The target was a PPOX class probable F420-dependent enzyme of the Rv3369 family.

Target sequence: MTFRLDASDPRHARALELLADREIGWLGTNGRDGYPHAVPVWFVWHDEAVITFSQPHAAKARNLRADRRAMLQLETSADGEEWLVLQGDAELLSEPTAVWMERVREQYLAKYTAGLDALGWSLQRLVDDFSLVIALRPHRLIGL

Starting binder sequence: MSESIREEYRAAYRRLRDIAESGGGDKDEARRLLRFGRANYAAFVAAVMEEYDLDDRDDALGYVMAELLDIF

Backbone model:
């Protein structure tokens, strides 16, 4: 039995809207000695997963190699009424960012062209530097 | 890298964060700070790592990337 966000459910439809619109998510992983580790990430919602790109030796990648359980938190809306957490299992994908970016290019650039311009980065530089793909497949929606 | 260079980049990051926290109003200053940071990314990233007591460069980049989206 597979969890999924169902657009016919108003709560899930709102979650899908927030995942499409919000630019920053906080990715939570299980750090060494059991302490939580949480960092901001750029992400897209694609193919029933949160897709984010990482440097191969990042702490979040090491944490996920040891324990796949993860969460993505979106910050509370400006009016204080809306927030969400997706809990699930994160997979470190074998296909690199270069392959995955071809699938999500338009979606990713719609969200992050302004950020790339501010960094002075081409998309190719991001693809080369953040070559590891992390896919968080949720099994629980909290909030909303 | 000299201590004064590290302090300079840490001040630049702190100012960038202040702009982001105030709603991103001074975009021209933010662009200048980012150009300064781009001139020596290693120092800029190290300053963010120091600011948050991080031991991971990717985590530090995540903070910078978040600040940029709050401004631009």
């Amino acid at each position: 039995m597979t969890f999924r966000l169902d657009a016919s459910d108003p709560r899930h439809a709102r979650a899908l809207e927030l995942l499409a619109d919000r630019e920053i998510g906080w990715l939570g992983t299980n750090g060494r000695d059991g302490y939580p580790h949480a960092v901001p990430v750029w992400f897209v919602w694609h193919d029933e997963a949160v897709i984010t790109f990482s440097q191969p030796h990042a702490a979040k990648a090491r944490n996920l190699r040891a324990d796949r359980r993860a969460m993505l938190q979106l910050e509370t809306s400006a009016d204080g009424e809306e927030w969400l957490v997706l809990q699930g299992d994160a997979e470190l994908l074998s296909e690199p960012t270069a392959v995955w970016m071809e699938r999500v290019r338009e979606q990713y650039l719609a969200k992050y062209t302004a950020g790339l311009d501010a960094l002075g980065w081409s998309l190719q530089r991001l693809v080369d530097d953040f070559s590891l793909v992390i896919a968080l497949r949720p099994h629980r929606l909290i909030g909303l | 890298m000299s201590e004064s260079i590290r302090e300079e980049y840490r001040a630049a990051y702190r100012r960038l964060r202040d702009i982001a926290e105030s709603g991103g109003g001074d975009k021209d200053e933010a662009r200048r700070l980012l150009r300064f940071g781009r001139a020596n990314y290693a120092a800029f990233v190290a300053a963010v790592m120091e600011e948050y007591d991080l031991d991971d460069r990717d985590d530090a980049l995540g903070y910078v990337m978040a600040e940029l989206l709050d401004i631009f």

All structures and binding outcomes described here were predicted by computation, and none was measured.

## Design 1: L68Y

The substitution L68Y, in helix 4 of the binder, ranked worse than the starting design. Leucine had rested against target A118 and L119, whereas the tyrosine variant could not be placed reliably on the target. A large ring with a polar tip may have fitted poorly against this nonpolar helical patch. The starting design remained the incumbent.

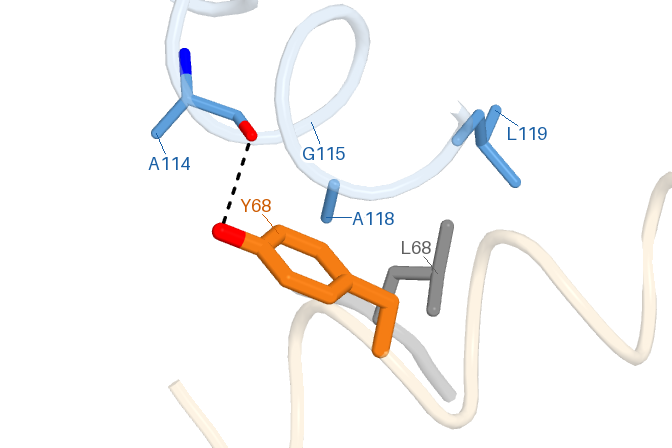
Binder substitution L68Y beside target A114, G115, A118 and L119, with the old side chain in gray, the new one in orange and target residues in blue. Dashes in these pictures mark polar contacts in a single prediction; a bond that most other predictions lack is treated as absent in the text.

## Design 2: L34R+D58A+D59L+L61K

Predicted binding was far weaker with L34R+D58A+D59L+L61K, and the set was dropped. In the incumbent, binder D58 formed a salt bridge with target K60 and hydrogen bonds to target S54 and the Q55 backbone, while binder D59 hydrogen-bonded to target H37. Binder L34 and L61 lay against target A118 and F130, respectively. The variant had no dependable binding mode. Removing polar anchors while adding charge at nonpolar contacts was a plausible cause, although the individual effects could not be separated.

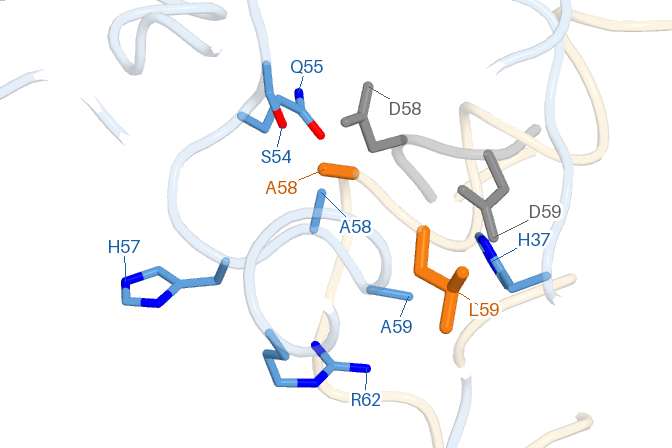
D58A and D59L, overlaid on the earlier design's pose, near target H37, S54, Q55 and A58.

## Design 3: Y41E

Y41E, in helix 3, came out far ahead in the prediction and became the incumbent. The tyrosine had leaned on target W121, and the glutamate instead formed a salt bridge with target R125. Elsewhere, the backbone of binder M65 gained a hydrogen bond to target W42. Pairing a carboxylate with the positively charged arginine appeared to be worth more here than the aromatic contact it replaced.

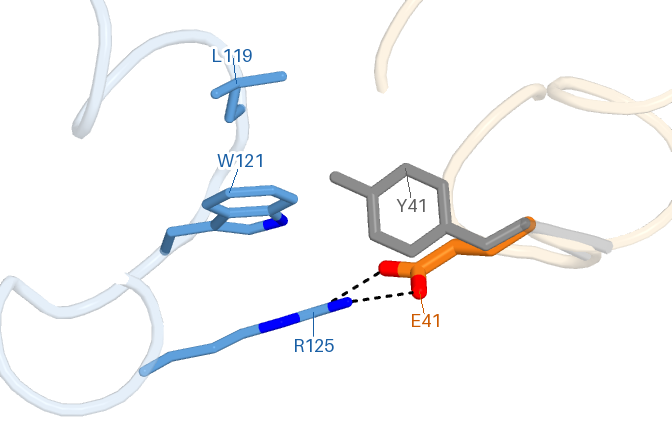
Y41E with target L119, W121 and R125.

## Design 4: V64G

V64G was predicted to be very harmful and was not kept. Binder V64 had only grazed target L119, yet the position of the glycine variant on the target was uncertain. So marginal a contact did not explain the loss. Glycine favors helices poorly and has no side chain to support its neighbors, so it may have destabilized helix 4, which carried most of the interface.

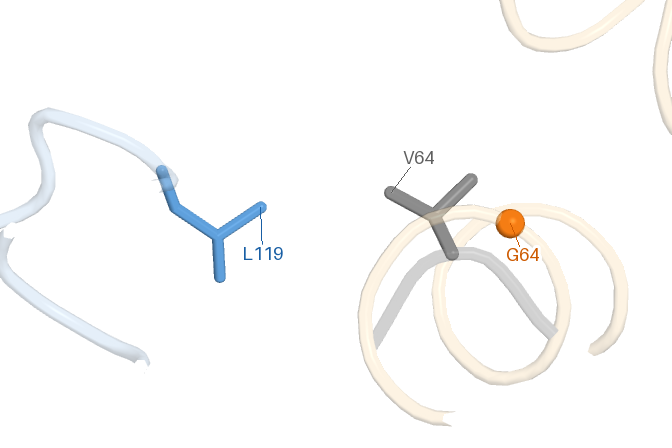
V64G, superimposed on the earlier design's pose, next to target L119.

## Design 5: D58Q

The helix 4 substitution D58Q ranked far worse, leaving the incumbent in place. The aspartate had paired with target K60, hydrogen-bonded to the target Q55 backbone and touched target A58. Glutamine kept none of these interactions and lay against target F130 instead. Binder L61 also lost contact with target W121, and binder M65 lost its backbone hydrogen bond to target W42. These shifts suggested that the negative charge helped to hold the helix in position, a role a longer, neutral amide could not fill.

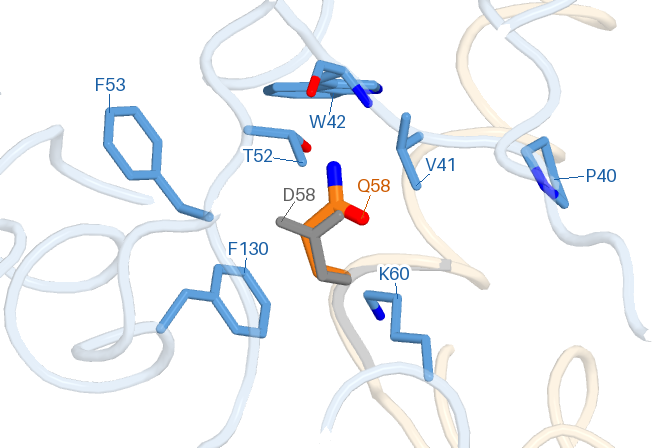
D58Q, with the old binder overlaid on the new pose, among target W42, F53, K60 and F130.

## Design 6: D56W

D56W, in the loop before helix 4, was computed to be highly unfavorable and was discarded. Binder D56 had sat against target A58 and A59 and accepted a hydrogen bond from the backbone of the latter. No trustworthy arrangement emerged with tryptophan. Its bulky ring cannot accept that bond as a carboxylate does, and it may also have crowded the target backbone.

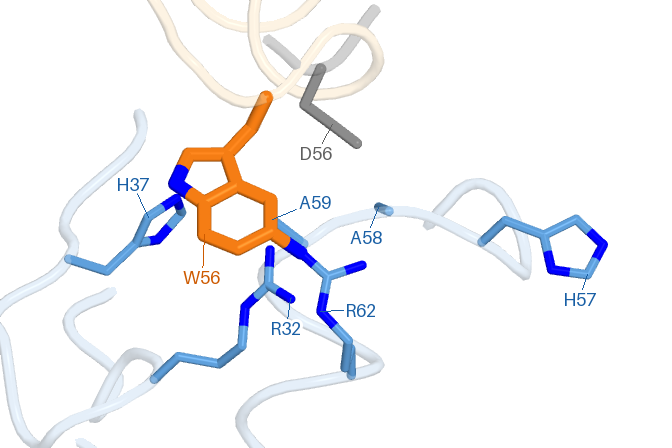
D56W near target H37, H57, A58 and A59.

## Design 7: R38V+E41Y+D58H+G62A

The combination R38V+E41Y+D58H+G62A came out far behind in the prediction and was rejected. Binder R38 had hydrogen-bonded to the backbone of target A118, binder E41 and D58 had paired with target R125 and K60, and binder G62 had brushed target P40. The variant could not be positioned with confidence. Designs 3 and 5 made the loss of the acidic residues a likely contributor, but the effects of R38V and G62A remained unresolved.

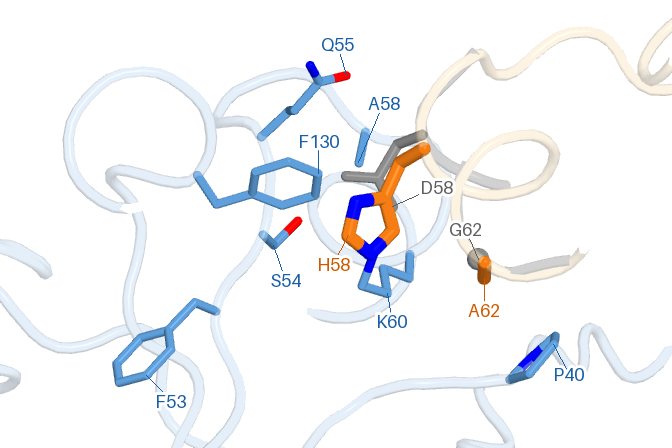
D58H and G62A, laid onto the earlier design's pose, with target P40, Q55, K60 and F130.

## Design 8: R38N+D56N+D59G+M65Y

With R38N+D56N+D59G+M65Y, predicted binding was much weaker, so the incumbent stood. Binder R38, D56 and D59 had made hydrogen bonds to target A118, A59 and H37, respectively, and binder M65 had nestled against target W42. The modelled complex was too uncertain to show what replaced these contacts. Lost hydrogen bonds, another glycine in helix 4 and a rigid ring in place of flexible methionine could each have contributed.

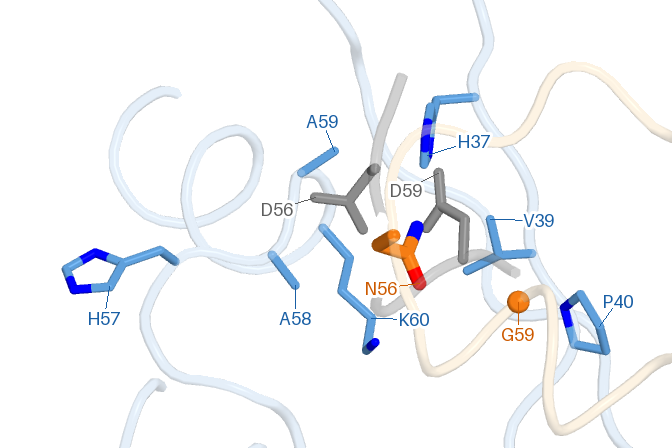
D56N and D59G alongside target H37, V39, A58 and A59.

## Design 9: L68S

L68S was predicted to be harmful and was not carried forward. In the incumbent, binder L68 covered target G115, A118 and L119, of which serine reached only L119. Binder M65 gained contacts with target W121 and F130, and binder L69 with target G115, but these evidently did not compensate. A small, polar side chain was probably a poor partner for this nonpolar surface.

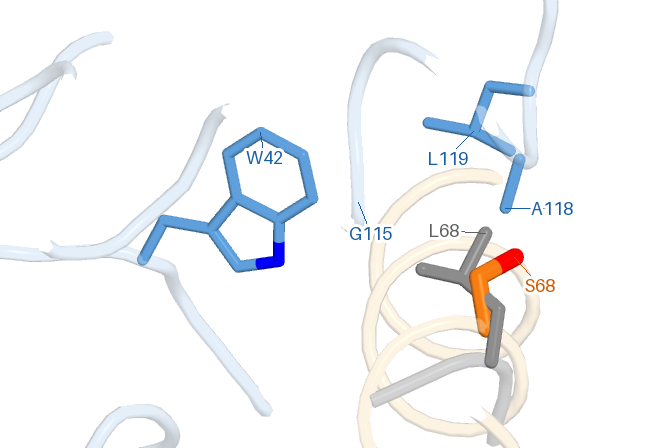
L68S with target W42, G115, A118 and L119.

## Design 10: L34W+R38F+G62F+M65W

The aromatic set L34W+R38F+G62F+M65W ranked far worse than the incumbent, which was retained. Binder L34 and R38, in helix 2, had engaged the target around A118, while binder G62 and M65 faced target P40 and W42. The variant had no well-defined placement. Several large rings together may have exceeded the available space, and phenylalanine could not supply the arginine's side-chain hydrogen bond, but no one substitution could be blamed.

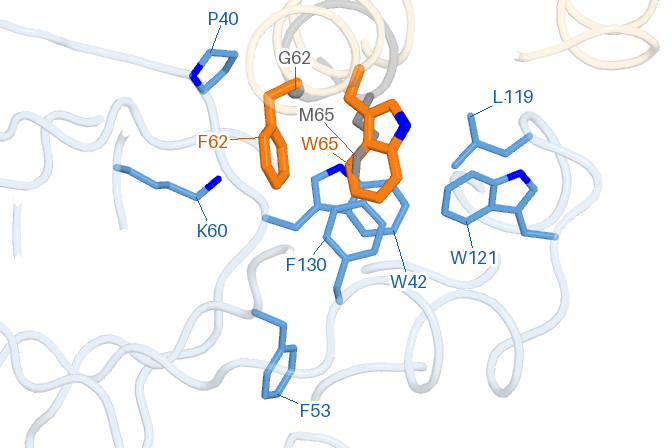
M65W and G62F amid target P40, W42, W121 and F130.

## Design 11: L34M

L34M was predicted to be harmless, ranking about level with the incumbent without replacing it. Leucine had touched target A118, and methionine touched the adjacent L119 instead. Binder M65 picked up contacts with target L119, W121 and F130 but lost its backbone hydrogen bond to target W42. One nonpolar side chain of moderate size seemed to serve about as well as the other.

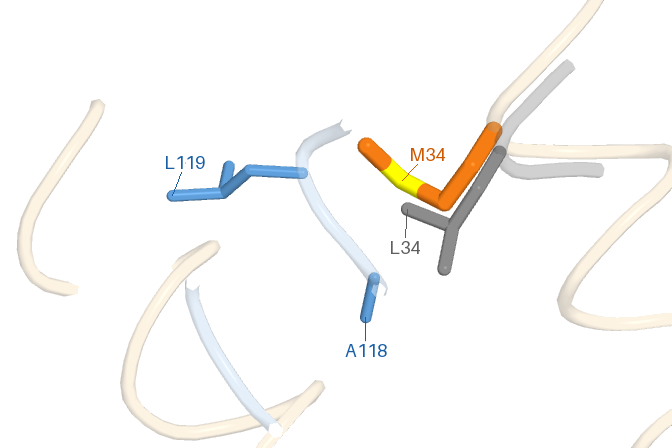
L34M beside target A118 and L119.

## Design 12: L34Y

At the same position, L34Y was computed to be strongly unfavorable and was set aside. Tyrosine kept the contact with target A118, extended it to L119 and hydrogen-bonded to that residue's backbone. Binder M65 and L69 also gained contacts with target L119 and G115, respectively. However, the hydrogen bonds from binder R38 to target A118 and from binder M65 to target W42 disappeared, as did the contact of binder L61 with target W121. The larger ring may have made its own contacts at the expense of more valuable ones.

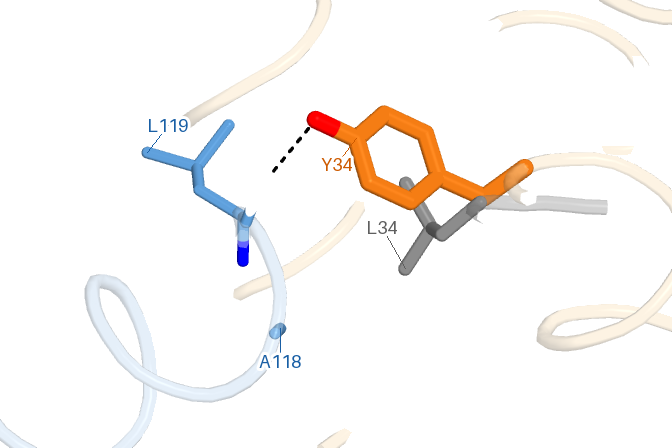
L34Y beside target A118 and L119.

## Design 13: L68V

Predicted binding was stronger with L68V, which joined Y41E in the incumbent. Valine stayed against target A118 and L119 but gave up leucine's contact with target G115, and binder M65 now reached target W121 and F130. Those M65 contacts had also appeared with serine in design 9. A shorter side chain may therefore have let helix 4 settle closer, with valine, unlike serine, preserving a nonpolar surface toward the target.

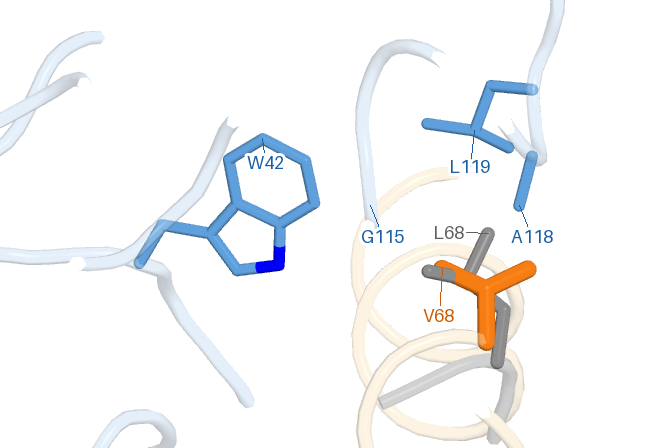
L68V with target W42, G115, A118 and L119.

## Design 14: L69A

L69A came out far behind in the prediction, and the incumbent was unchanged. Near the end of helix 4, binder L69 had fitted among target E23, I24, W42 and Y112. With alanine, the binder's orientation on the target was no longer clear. Trimming the leucine with no other change probably removed hydrophobic burial on which this design depended.

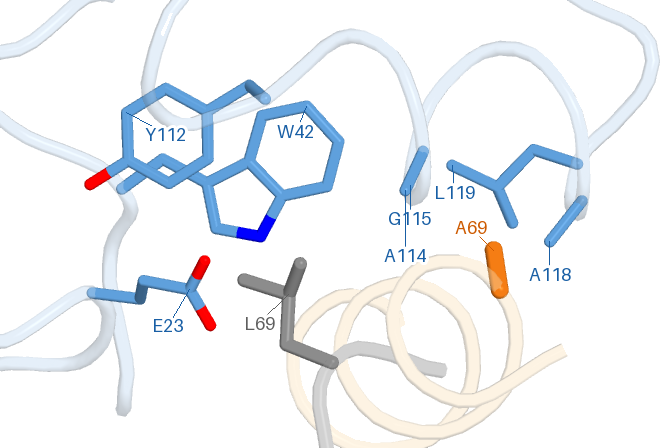
L69A, overlaid on the earlier design's pose, near target E23, W42 and Y112.

## Design 15: D70R

The charge reversal D70R, in helix 4, was predicted to be helpful and was carried forward. The aspartate had sat close to target E75, another negative charge. Arginine formed a salt bridge with that glutamate and also lay along target I24, although binder V68 lost contact with target A118. Turning a repulsion into an attraction was the likely source of the gain.

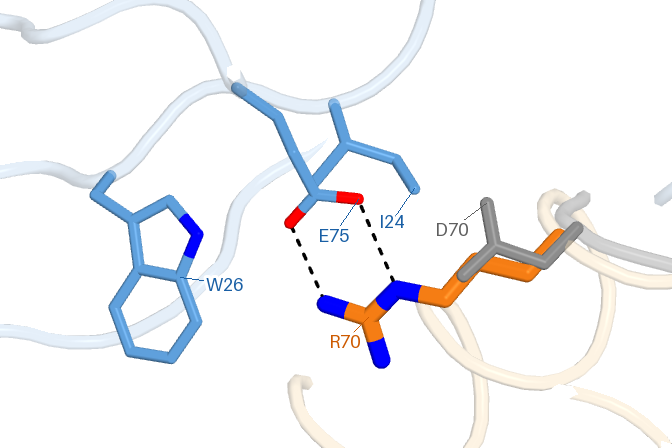
D70R with target I24, W26 and E75.

## Design 16: D59E+G62M+L69A+R70K

D59E+G62M+L69A+R70K, all in helix 4, ranked better and became the incumbent. Binder E59 preserved the hydrogen bond to target H37 and the contact with target V39. Where glycine had scarcely reached target P40, binder M62 pressed against target V39, V41 and F130. Binder A69 and K70 each retained only target I24, so the salt bridge to target E75 was gone. Elsewhere, binder F72 gained contact with target A114, binder Y63 lost target W26, and binder R57 came near the like-charged target R125.

L69A was thus tolerated in this combination despite its large predicted cost alone. New hydrophobic burial by M62 may have compensated, but no design isolated that substitution.

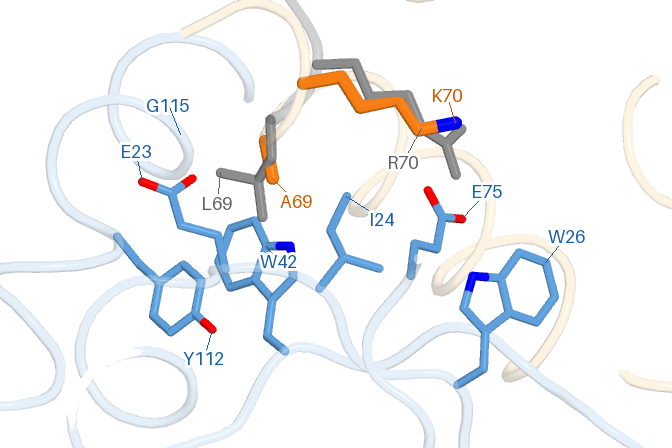
L69A and R70K among target E23, I24, W42, E75 and Y112.

## Final design and target preferences

Design 16 was the best overall and ranked far better than the start, with a confidently predicted interface. It differed from the start by Y41E+D59E+G62M+L68V+L69A+D70K.

Final binder sequence: MSESIREEYRAAYRRLRDIAESGGGDKDEARRLLRFGRANEAAFVAAVMEEYDLDDRDEALMYVMAEVAKIF

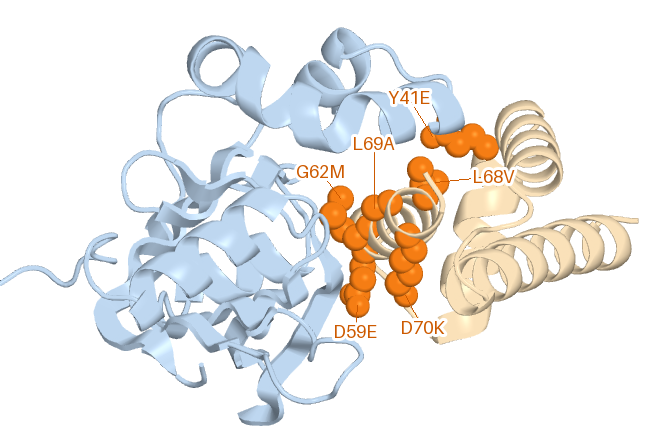
The whole final complex, with the target in pale blue, the binder in pale orange and side chains that differ from the start as orange spheres.

The predictions favored a largely nonpolar face on binder helix 4, bordered by polar anchors. The clearest preferences were for glutamate at binder position 41, opposite target R125, and aspartate at 58 and 56, opposite target K60 and the A59 backbone. Binder R38 and an acidic residue at 59 supplied further hydrogen bonds, to the target A118 and L119 backbone and to target H37, although neither position was varied alone.

On the nonpolar face, the best-ranked design set binder L61, M62 and M65 against the surface formed by target V39, V41, W42, W121 and F130, with binder Y63 and A66 at target P40. Valine was preferred at binder position 68, and leucine or methionine suited 34. Position 70, near target I24 and E75, did better with a long, basic side chain than with aspartate.

The predictions disfavored tyrosine at binder positions 34 and 68, serine at 68, tryptophan at 56, glycine at 64 and loss of the negative charge at 58. They also disfavored shortening binder L69 on its own, and accepted alanine there only in a design that added nonpolar contact elsewhere on the helix.